The target is a DUF5678 domain-containing protein.

Target sequence: MSKEEIVKKNLDLHAEFMRYAFEHPGVFDQIPKGATLVILPDDEPELYKENLKVVEAQKAKGLPVVIVRMQVPKPVVPSLEVVGA

Starting minibinder sequence: NVYAYVYLKREEDDWYLVVIFEGQEFIFDLDKNFRIVGRYYADPEKLSEEAARKLNALLDELFGQ

Folding the sequences together gives this model.
């Protein structure tokens, strides 16, 4: 996975989380001051492994980490069926 | 050695989106609606204008200025 691809997918993922958080502000009460929030996408194994490196680095510094588990949003792709033609 | 990470950081009551891209650390201030309202560099001595240009183009594409 290229560096540009990692950043682009991560920005998409973080944009989705930030939209959720705007609509559900109570989620911020779970995030301590000084924490690093890292999103681990369960359906993207390569991005998951890259983001996990951030978790390990912050833990090695003794800094608090909050893990968000979510799936990458997928476009809706309708399936069309013609009947009675 | 991948230099492409994205994470959110909380400092007191402020929120930052942190992007590490091409060996550069970019810090974006977020408002209460999580819109990007400021763009900064963590280490301006190591700033690559090309890396900054590439990242800003990605942000404009994804967040829609």
């Amino acid at each position: 996975m290229s560096k540009e691809e990692i950043v682009k997918k991560n920005l998409d993922l973080h944009a989705e989380f930030m939209r959720y958080a705007f609509e559900h502000p109570g989620v911020f009460d779970q995030i301590p001051k000084g924490a690093t929030l890292v999103i681990l996408p369960d359906d993207e194994p390569e991005l998951y492994k890259e983001n996990l490196k951030v978790v390990e680095a912050q833990k090695a510094k003794g800094l608090p980490v909050v893990i968000v588990r979510m799936q990458v949003p997928k476009p809706v792709v309708p399936s069309l069926e013609v009947v009675g033609a | 050695n991948v230099y492409a990470y994205v994470y959110l950081k909380r400092e007191e009551d402020d929120w930052y989106l942190v992007v590490i891209f091409e060996g550069q650390e970019f810090i974006f201030d977020l408002d209460k609606n999580f819109r990007i309202v400021g763009r900064y560099y963590a280490d301006p001595e190591k700033l690559s204008e090309e890396a900054a240009r590439k990242l800003n183009a990605l942000l404009d594409e994804l967040f829609g200025q």

All structures here are computed models, and every effect on binding is predicted from them rather than measured.

## Round 1

The starting binder is the first template, and it is mutated from lysine 9 to glutamine and phenylalanine 34 to valine. Lys9, in the first strand, hydrogen-bonds to target Gly34 and Thr36, while loop residue Phe34 rests on target Met18 and Phe28.

Carrying both mutations, the binder probably binds about as well as the template, which is retained. Gln9 preserves those hydrogen bonds, and Val34 meets target Met18, Arg19 and Phe22. Each replacement appears to supply similar chemistry to the original.

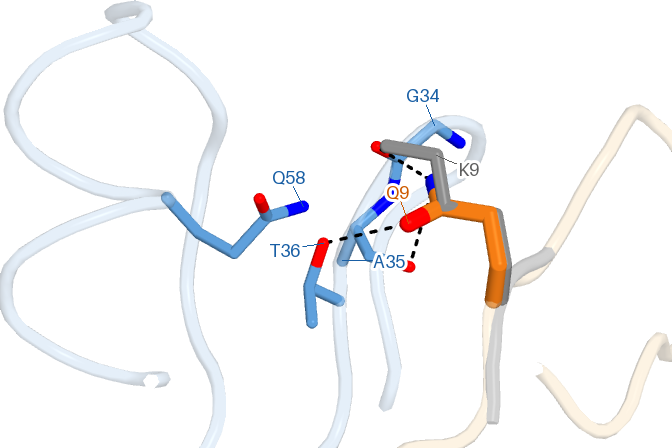
Lysine 9 (gray) to glutamine (orange), with target Gly34, Ala35, Thr36 and Gln58 in blue. Only one of the repeated predictions is pictured each time, with dashes for its possible hydrogen bonds; only those that persist from model to model count as bonds in the text.

## Round 2

The mutations are valine 6 to histidine and phenylalanine 34 to glutamine. First-strand Val6 sits against target Asn10, Leu11 and His14, and Phe34 against target Met18 and Phe28.

In short, binding is likely far worse. The variant cannot be placed reliably on the target, so its contacts are unknown. Polar groups may suit these largely hydrophobic sites poorly, although neither mutation is isolated.

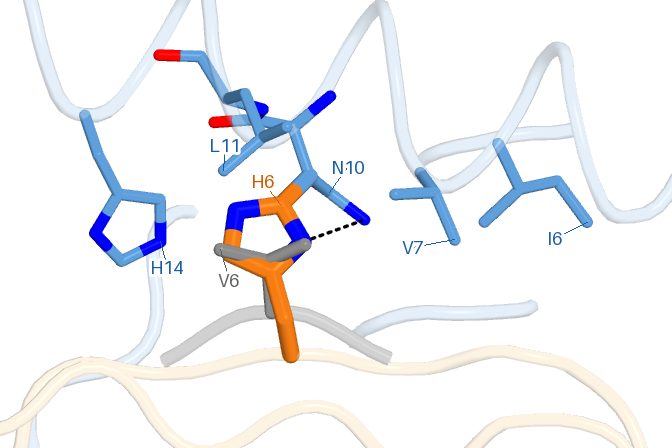
Valine 6 to histidine, near target Asn10, Leu11 and His14.

## Round 3

This round changes tyrosine 3 to phenylalanine in the N-terminal loop and leucine 55 to serine in the helix. Tyr3 grazes target Lys3, and Leu55 lightly contacts target Val7 and Leu11.

With this pair, the binder is predicted to hold the target more loosely. Its placement is too uncertain for contacts to explain the result.

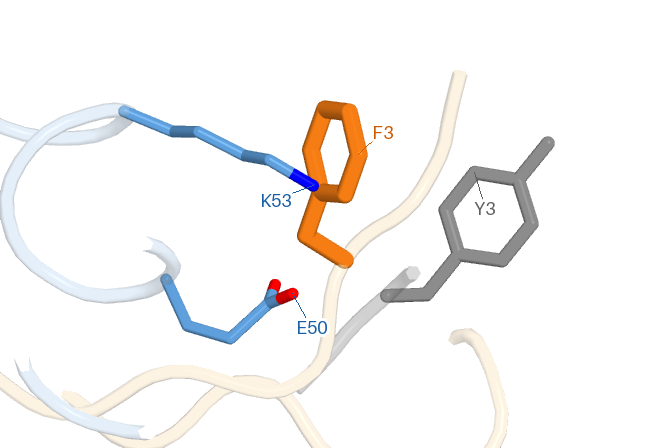
Tyrosine 3 to phenylalanine, with target Glu50 and Lys53.

## Round 4

The single mutation is leucine 62 to valine, near the end of the binder helix, where Leu62 contacts target Leu11.

Its effect is to boost predicted binding, and the variant becomes the template. Val62 contacts target Lys8, Leu11 and Asp12, while binder Leu30, Leu58 and Glu61 gain target Met18, Val7 and Lys8, respectively. The shorter side chain may let the helices settle closer together, outweighing the loss of binder Ala4's contacts with target Lys3 and Ile6.

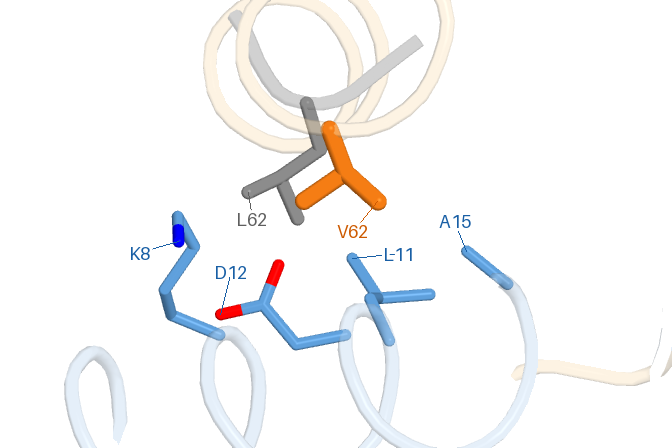
Leucine 62 to valine, beside target Lys8, Leu11, Asp12 and Ala15.

## Round 5

The binder helix is mutated from leucine 55 to alanine and phenylalanine 63 to glutamate. Leu55 brushes target Val7 and Leu11, and Phe63 covers target Ala15 and Met18.

For this variant, predicted binding strength shrinks. Neither new residue keeps a stable contact. Alanine is probably too short to reach the target, and a carboxylate is a poor partner for the nonpolar patch beneath Phe63; either could contribute.

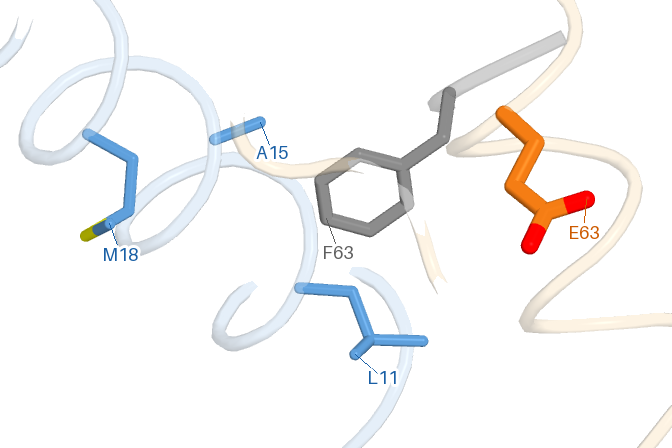
Phenylalanine 63 to glutamate, with target Leu11, Ala15 and Met18.

## Round 6

Here glutamate 12 to aspartate accompanies phenylalanine 63 to glutamate. Loop residue Glu12 forms a salt bridge with target Lys33, and Phe63 lies on target Ala15 and Met18.

Carrying these mutations, the binder is probably weaker than the template. The shorter Asp12 scarcely reaches target Lys33, and Glu63 again finds no lasting partner. The recurrence suggests that replacing Phe63 with a charge is costly, though the lost salt bridge may also matter.

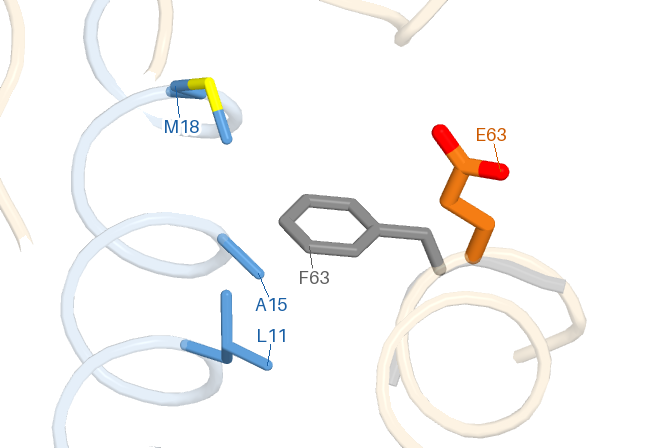
Phenylalanine 63 to glutamate, alongside target Leu11, Ala15 and Met18.

## Round 7

The only mutation is phenylalanine 34 to alanine, at the loop position facing target Met18 and Phe28.

The likely result is worse binding. Ala34 retains only target Met18, and binder Phe63 loses its own contact with that methionine. Since valine is tolerated in round 1, the site seems to need some hydrophobic bulk, but not necessarily a ring.

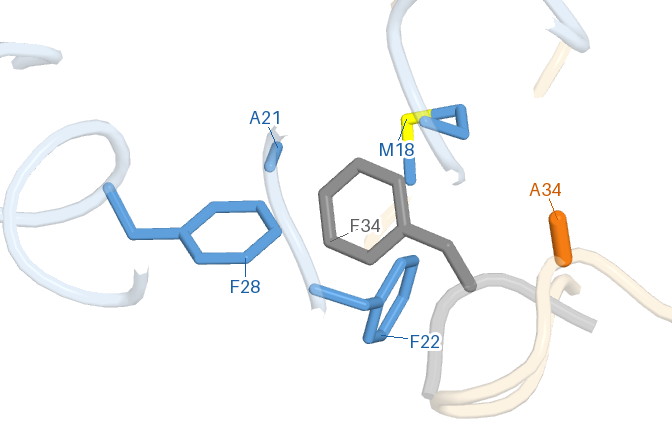
Phenylalanine 34 to alanine, among target Met18, Ala21, Phe22 and Phe28.

## Round 8

The mutations are arginine 10 to methionine and glutamate 61 to asparagine. The side chain of first-strand Arg10 hydrogen-bonds to the target backbone at Phe28 and Ile31, and its main chain pairs with target Gly34 and Ala35. Helical Glu61 touches target Lys8.

This binder is expected to bind more loosely. Asn61 still touches target Lys8, but Met10 hydrogen-bonds only to target Ala35, through its main chain. Methionine's side chain cannot donate hydrogen bonds, which is a plausible cause.

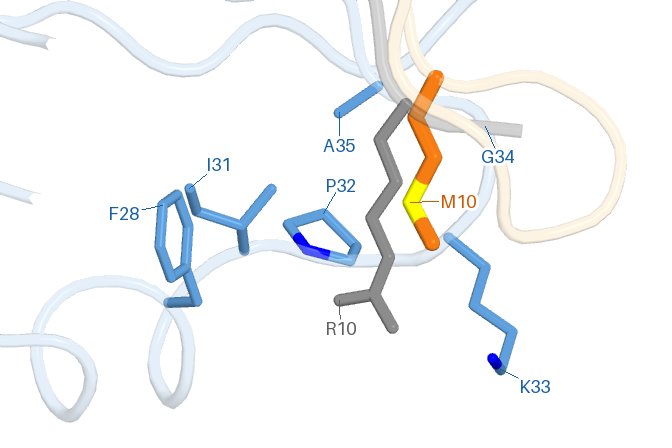
Arginine 10 to methionine, with target Phe28 and Ile31 through Ala35.

## Round 9

This round changes arginine 10 to lysine alone. Besides making its hydrogen bonds, Arg10 lies against the like-charged target Lys33.

The mutation essentially leaves predicted binding as it was, and the template keeps arginine. Lys10 loses the bond to target Phe28 but maintains those to target Ile31, Gly34 and Ala35. A long, positive hydrogen-bond donor therefore appears sufficient.

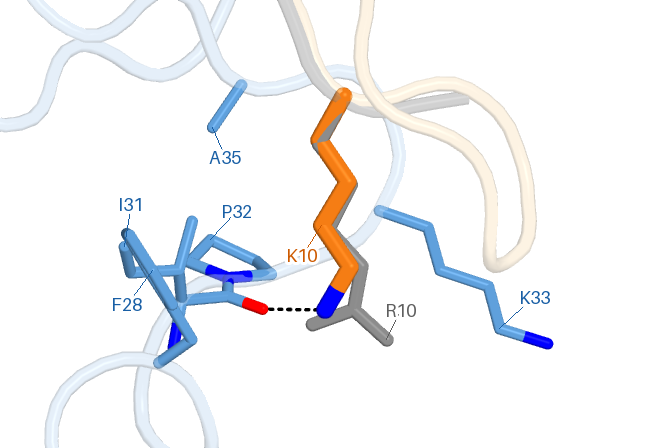
Arginine 10 to lysine, near target Phe28, Ile31, Lys33 and Ala35.

## Round 10

Tyrosine 3 to glutamate is paired with leucine 17 to alanine. Tyr3 has no persistent contact in this template, while second-strand Leu17 skims target Leu11 and His14.

For this variant, modelled binding strength falls. Glu3 reaches target Lys3, but Ala17 disengages. Binder Tyr5 also loses target Glu50 and Lys53, and binder Tyr7 loses target Val54, so the cost may arise indirectly, through a shifted first strand.

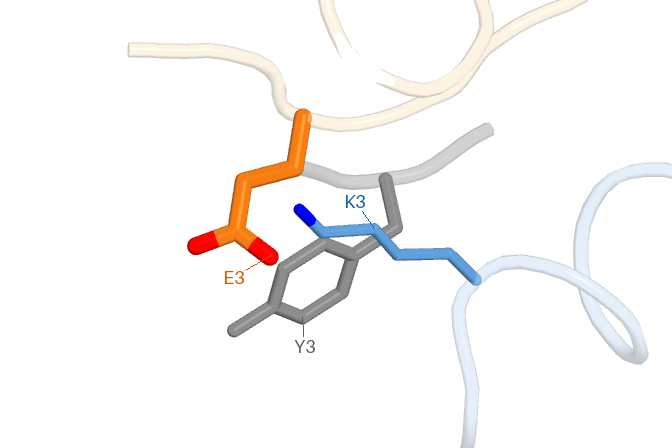
Tyrosine 3 to glutamate, beside target Lys3.

## Round 11

The mutations are valine 2 to asparagine and tyrosine 5 to glycine. Loop residue Val2 has no regular partner, whereas first-strand Tyr5 lies against target Glu50, Lys53 and Val54.

Carrying both, the binder is probably stronger than the template and replaces it. Asn2 makes a backbone hydrogen bond with target Lys3, and Gly5 only brushes the surface. Binder Tyr3 now reaches target Val54, and binder Ala4 regains target Lys3 and Ile6. Removing the ring may give the N-terminus room to reseat, though the mutations' contributions cannot be separated.

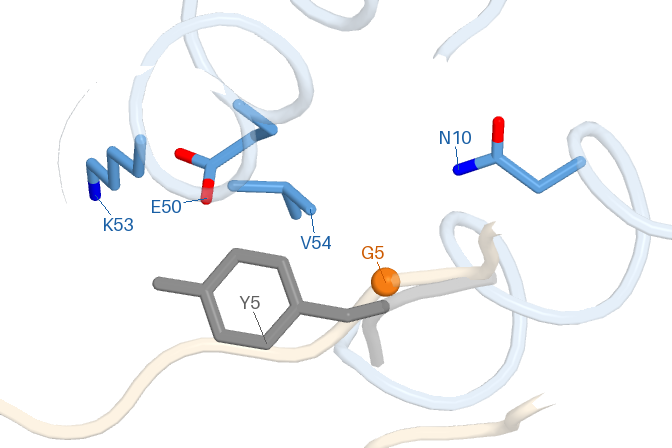
Tyrosine 5 to glycine, with target Asn10, Glu50, Lys53 and Val54.

## Round 12

The helix is mutated from leucine 58 to phenylalanine and phenylalanine 63 to methionine. Leu58 contacts target Val7 and Lys8, and Phe63 spans target Leu11, Ala15 and Met18.

In brief, binding is likely worse. Phe58 meets target Glu4 and Val7, while Met63 only grazes target Leu11. Binder Leu8 also loses target His14 and Phe17. Redistributing bulk along the helix may disturb its fit.

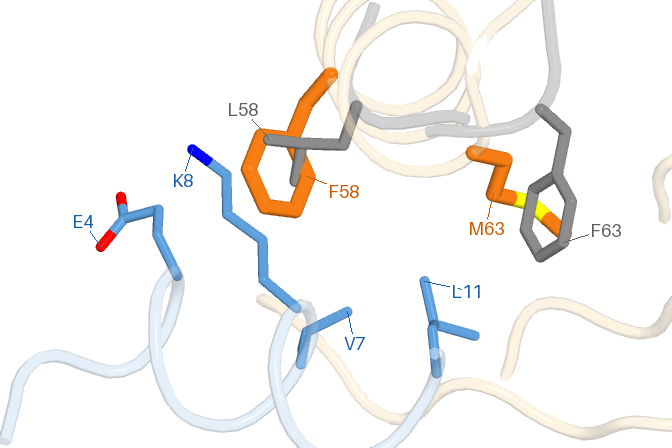
Leucine 58 to phenylalanine and phenylalanine 63 to methionine, with the old binder overlaid on the new pose near target Glu4, Val7, Lys8 and Leu11.

## Round 13

Two loop positions change: alanine 4 to proline and glutamate 12 to glycine. Ala4 touches target Lys3 and Ile6, and Glu12 pairs with the charge of target Lys33.

This binder is predicted to bind much like the template, which stays in place. Pro4 keeps alanine's contacts, while Gly12 gives up the salt bridge. That bridge seems dispensable, unless proline offsets its loss.

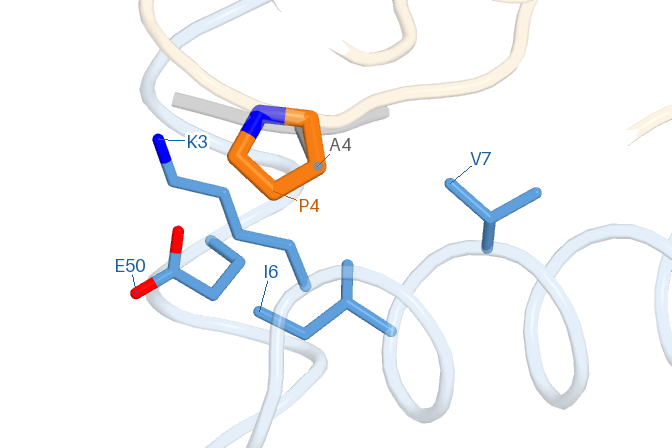
Alanine 4 to proline, near target Lys3, Ile6, Val7 and Glu50.

## Round 14

The mutations are leucine 17 to isoleucine and leucine 58 to valine. Leu17 rests on target His14, and Leu58 on target Val7 and Lys8.

Their joint effect is to reduce predicted binding. Ile17 switches to target Leu11, and Val58 trades target Val7 for Glu4. Binder Phe21 and Leu59 lose target Val7 and Leu11, respectively. Poorer hydrophobic packing may outweigh a new salt bridge between binder Glu25 and target Lys61.

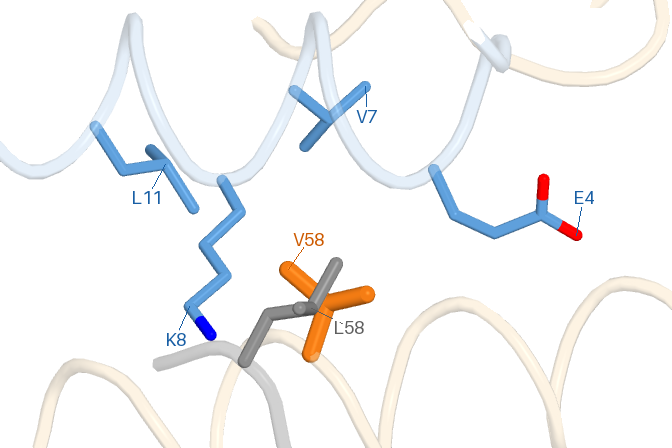
Leucine 58 to valine, with target Glu4, Val7, Lys8 and Leu11.

## Round 15

Arginine 10 to tryptophan is combined with asparagine 33 to phenylalanine. Arg10 hydrogen-bonds to target Ile31, Gly34 and Ala35, and loop residue Asn33 touches target Phe22.

For this variant, expected binding strength declines. Phe33 finds target Leu11, His14 and Ala15, but Trp10 loses the bonds to target Ile31 and Gly34. Binder Lys9 and Glu12 also lose their polar links to target Thr36 and Lys33. The added aromatic surface apparently does not compensate for this disrupted network.

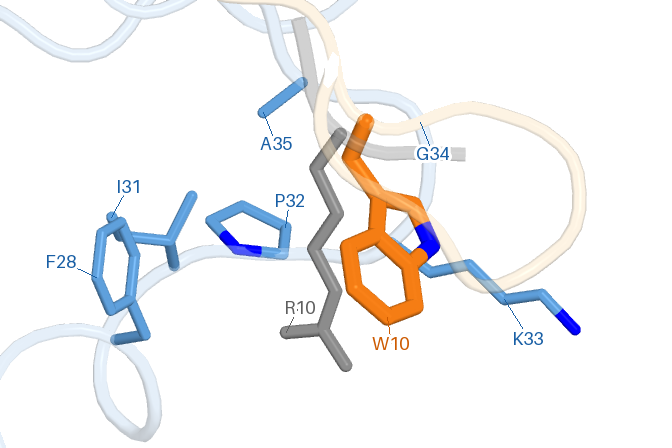
Arginine 10 to tryptophan, beside target Phe28 and Ile31 through Ala35.

## Round 16

The mutations are tryptophan 15 to phenylalanine and leucine 55 to isoleucine. Second-strand Trp15 lies on target Phe28 and Ile31, and Leu55 just reaches target Val7.

Carrying this pair, the binder is probably far stronger, and it becomes the template. Phe15 keeps tryptophan's partners, and Ile55 now sits against target Val7. Binder Val6, Arg10 and Lys54 gain packing with target Val7, Ile31 and Glu4, respectively, although binder Leu8 loses target His14, Phe17 and Met18. The smaller ring and altered branching may improve the overall fit, but neither can be credited alone.

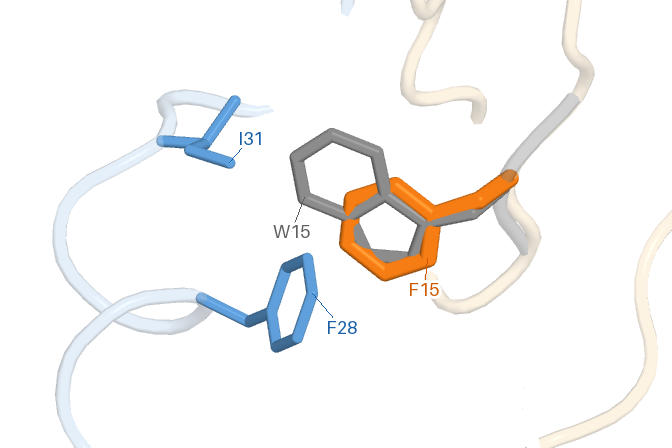
Tryptophan 15 to phenylalanine, with target Phe28 and Ile31.

## Round 17

This round changes asparagine 2 to isoleucine and leucine 8 to alanine. Asn2 has a backbone hydrogen bond with target Lys3, while first-strand Leu8 touches target Leu37 and pairs with its backbone.

Overall, binding is likely worse. Ala8 preserves both interactions, but Ile2 leaves target Lys3 for Lys53 and Val54, which binder Tyr3 vacates. Either the rearranged N-terminus or the reduced bulk at position 8 could be responsible.

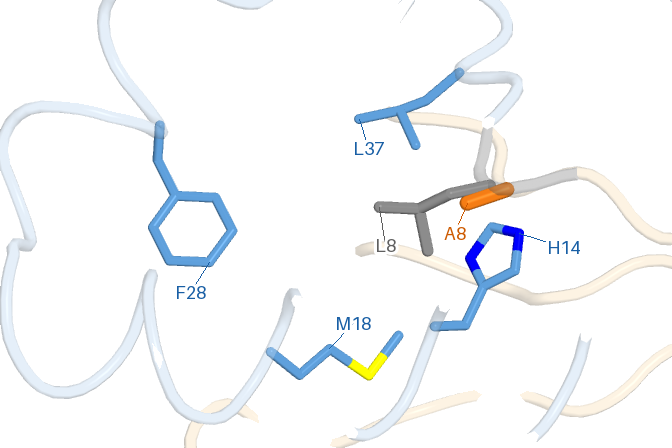
Leucine 8 to alanine, among target His14, Met18, Phe28 and Leu37.

## Round 18

The mutations, both in loops, are alanine 4 to proline and alanine 42 to proline. Ala4 contacts target Lys3 and Ile6, and Ala42 has no sustained target contact.

With these prolines, the binder is predicted to bind more loosely. Neither position changes partners, but binder Asn2 loses its bond to target Lys3, and binder Ile55 loses target Val7. Pro4 is tolerated in round 13, so the cost may reflect backbone strain from Pro42 or the different template.

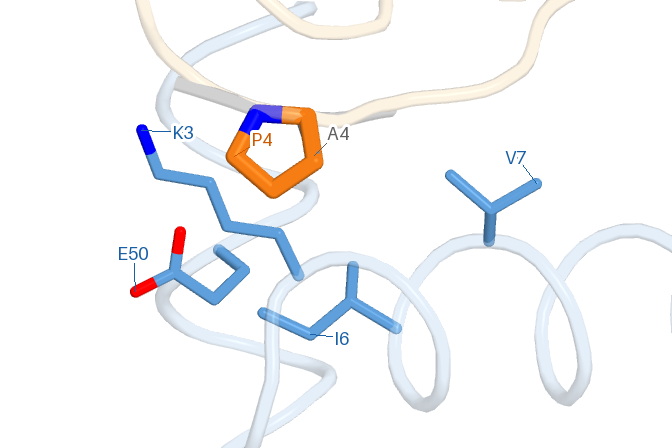
Alanine 4 to proline, with target Lys3, Ile6, Val7 and Glu50.

## Round 19

Tyrosine 3 to leucine accompanies lysine 9 to asparagine. Tyr3 lies against target Lys53 and Val54, and Lys9 hydrogen-bonds to the backbone of target Gly34.

Together they leave predicted binding essentially as it was, and the template stands. Leu3 keeps target Lys53, Asn9 bonds to target Thr36, and binder Glu25 gains a salt bridge with target Lys61. These exchanges appear to balance.

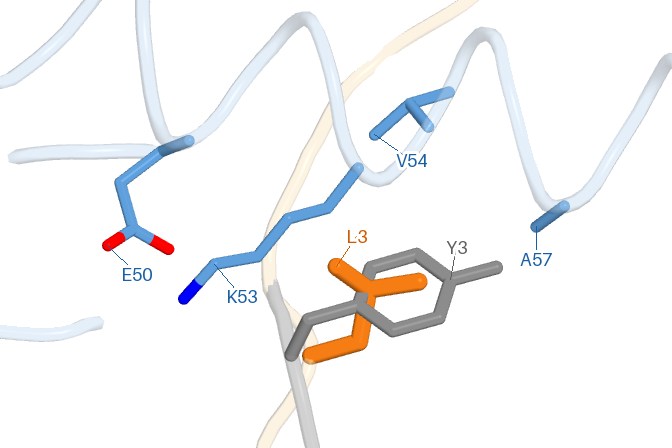
Tyrosine 3 to leucine, near target Glu50, Lys53, Val54 and Ala57.

## Final design and target preferences

The best design is the round 16 variant, which has a confidently modelled interface and is predicted to bind far better than the start. It carries valine 2 to asparagine, tyrosine 5 to glycine, tryptophan 15 to phenylalanine, leucine 55 to isoleucine and leucine 62 to valine.

Final sequence: NNYAGVYLKREEDDFYLVVIFEGQEFIFDLDKNFRIVGRYYADPEKLSEEAARKINALLDEVFGQ

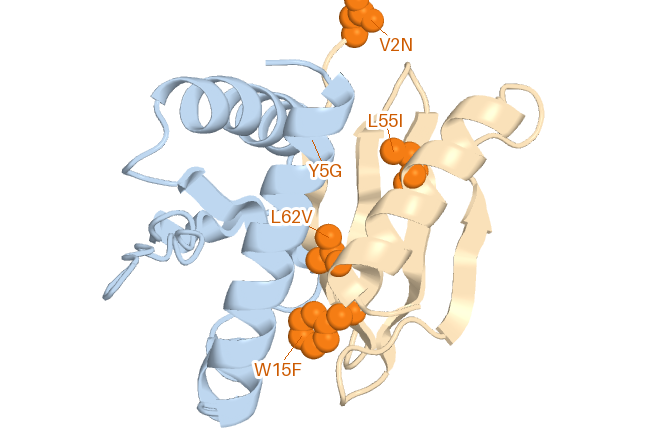
The final complex, with the target pale blue, the binder pale orange and side chains that differ from the start as orange spheres.

The predictions favor a binder strand whose residues 8 and 10 pair with the target backbone at Leu37, Gly34 and Ala35. Arginine or lysine suits position 10, bonding to target Ile31, while position 9 accepts several polar side chains. Around target Ala15, Met18, Phe28 and Ile31, they favor hydrophobic cover from binder Phe15, Phe63 and either phenylalanine or valine at 34.

Along target Val7, Lys8 and Leu11, shape appears to matter more than size, with binder Val6, Ile55, Leu58 and Val62 the preferred set. Binder Asn2 and Gly5 are favored together. Although most evidence comes from paired mutations, the predictions argue against polar replacements at binder positions 6, 34, 55 and 63, alanine at 8, 17, 34 or 55, and methionine or tryptophan at 10.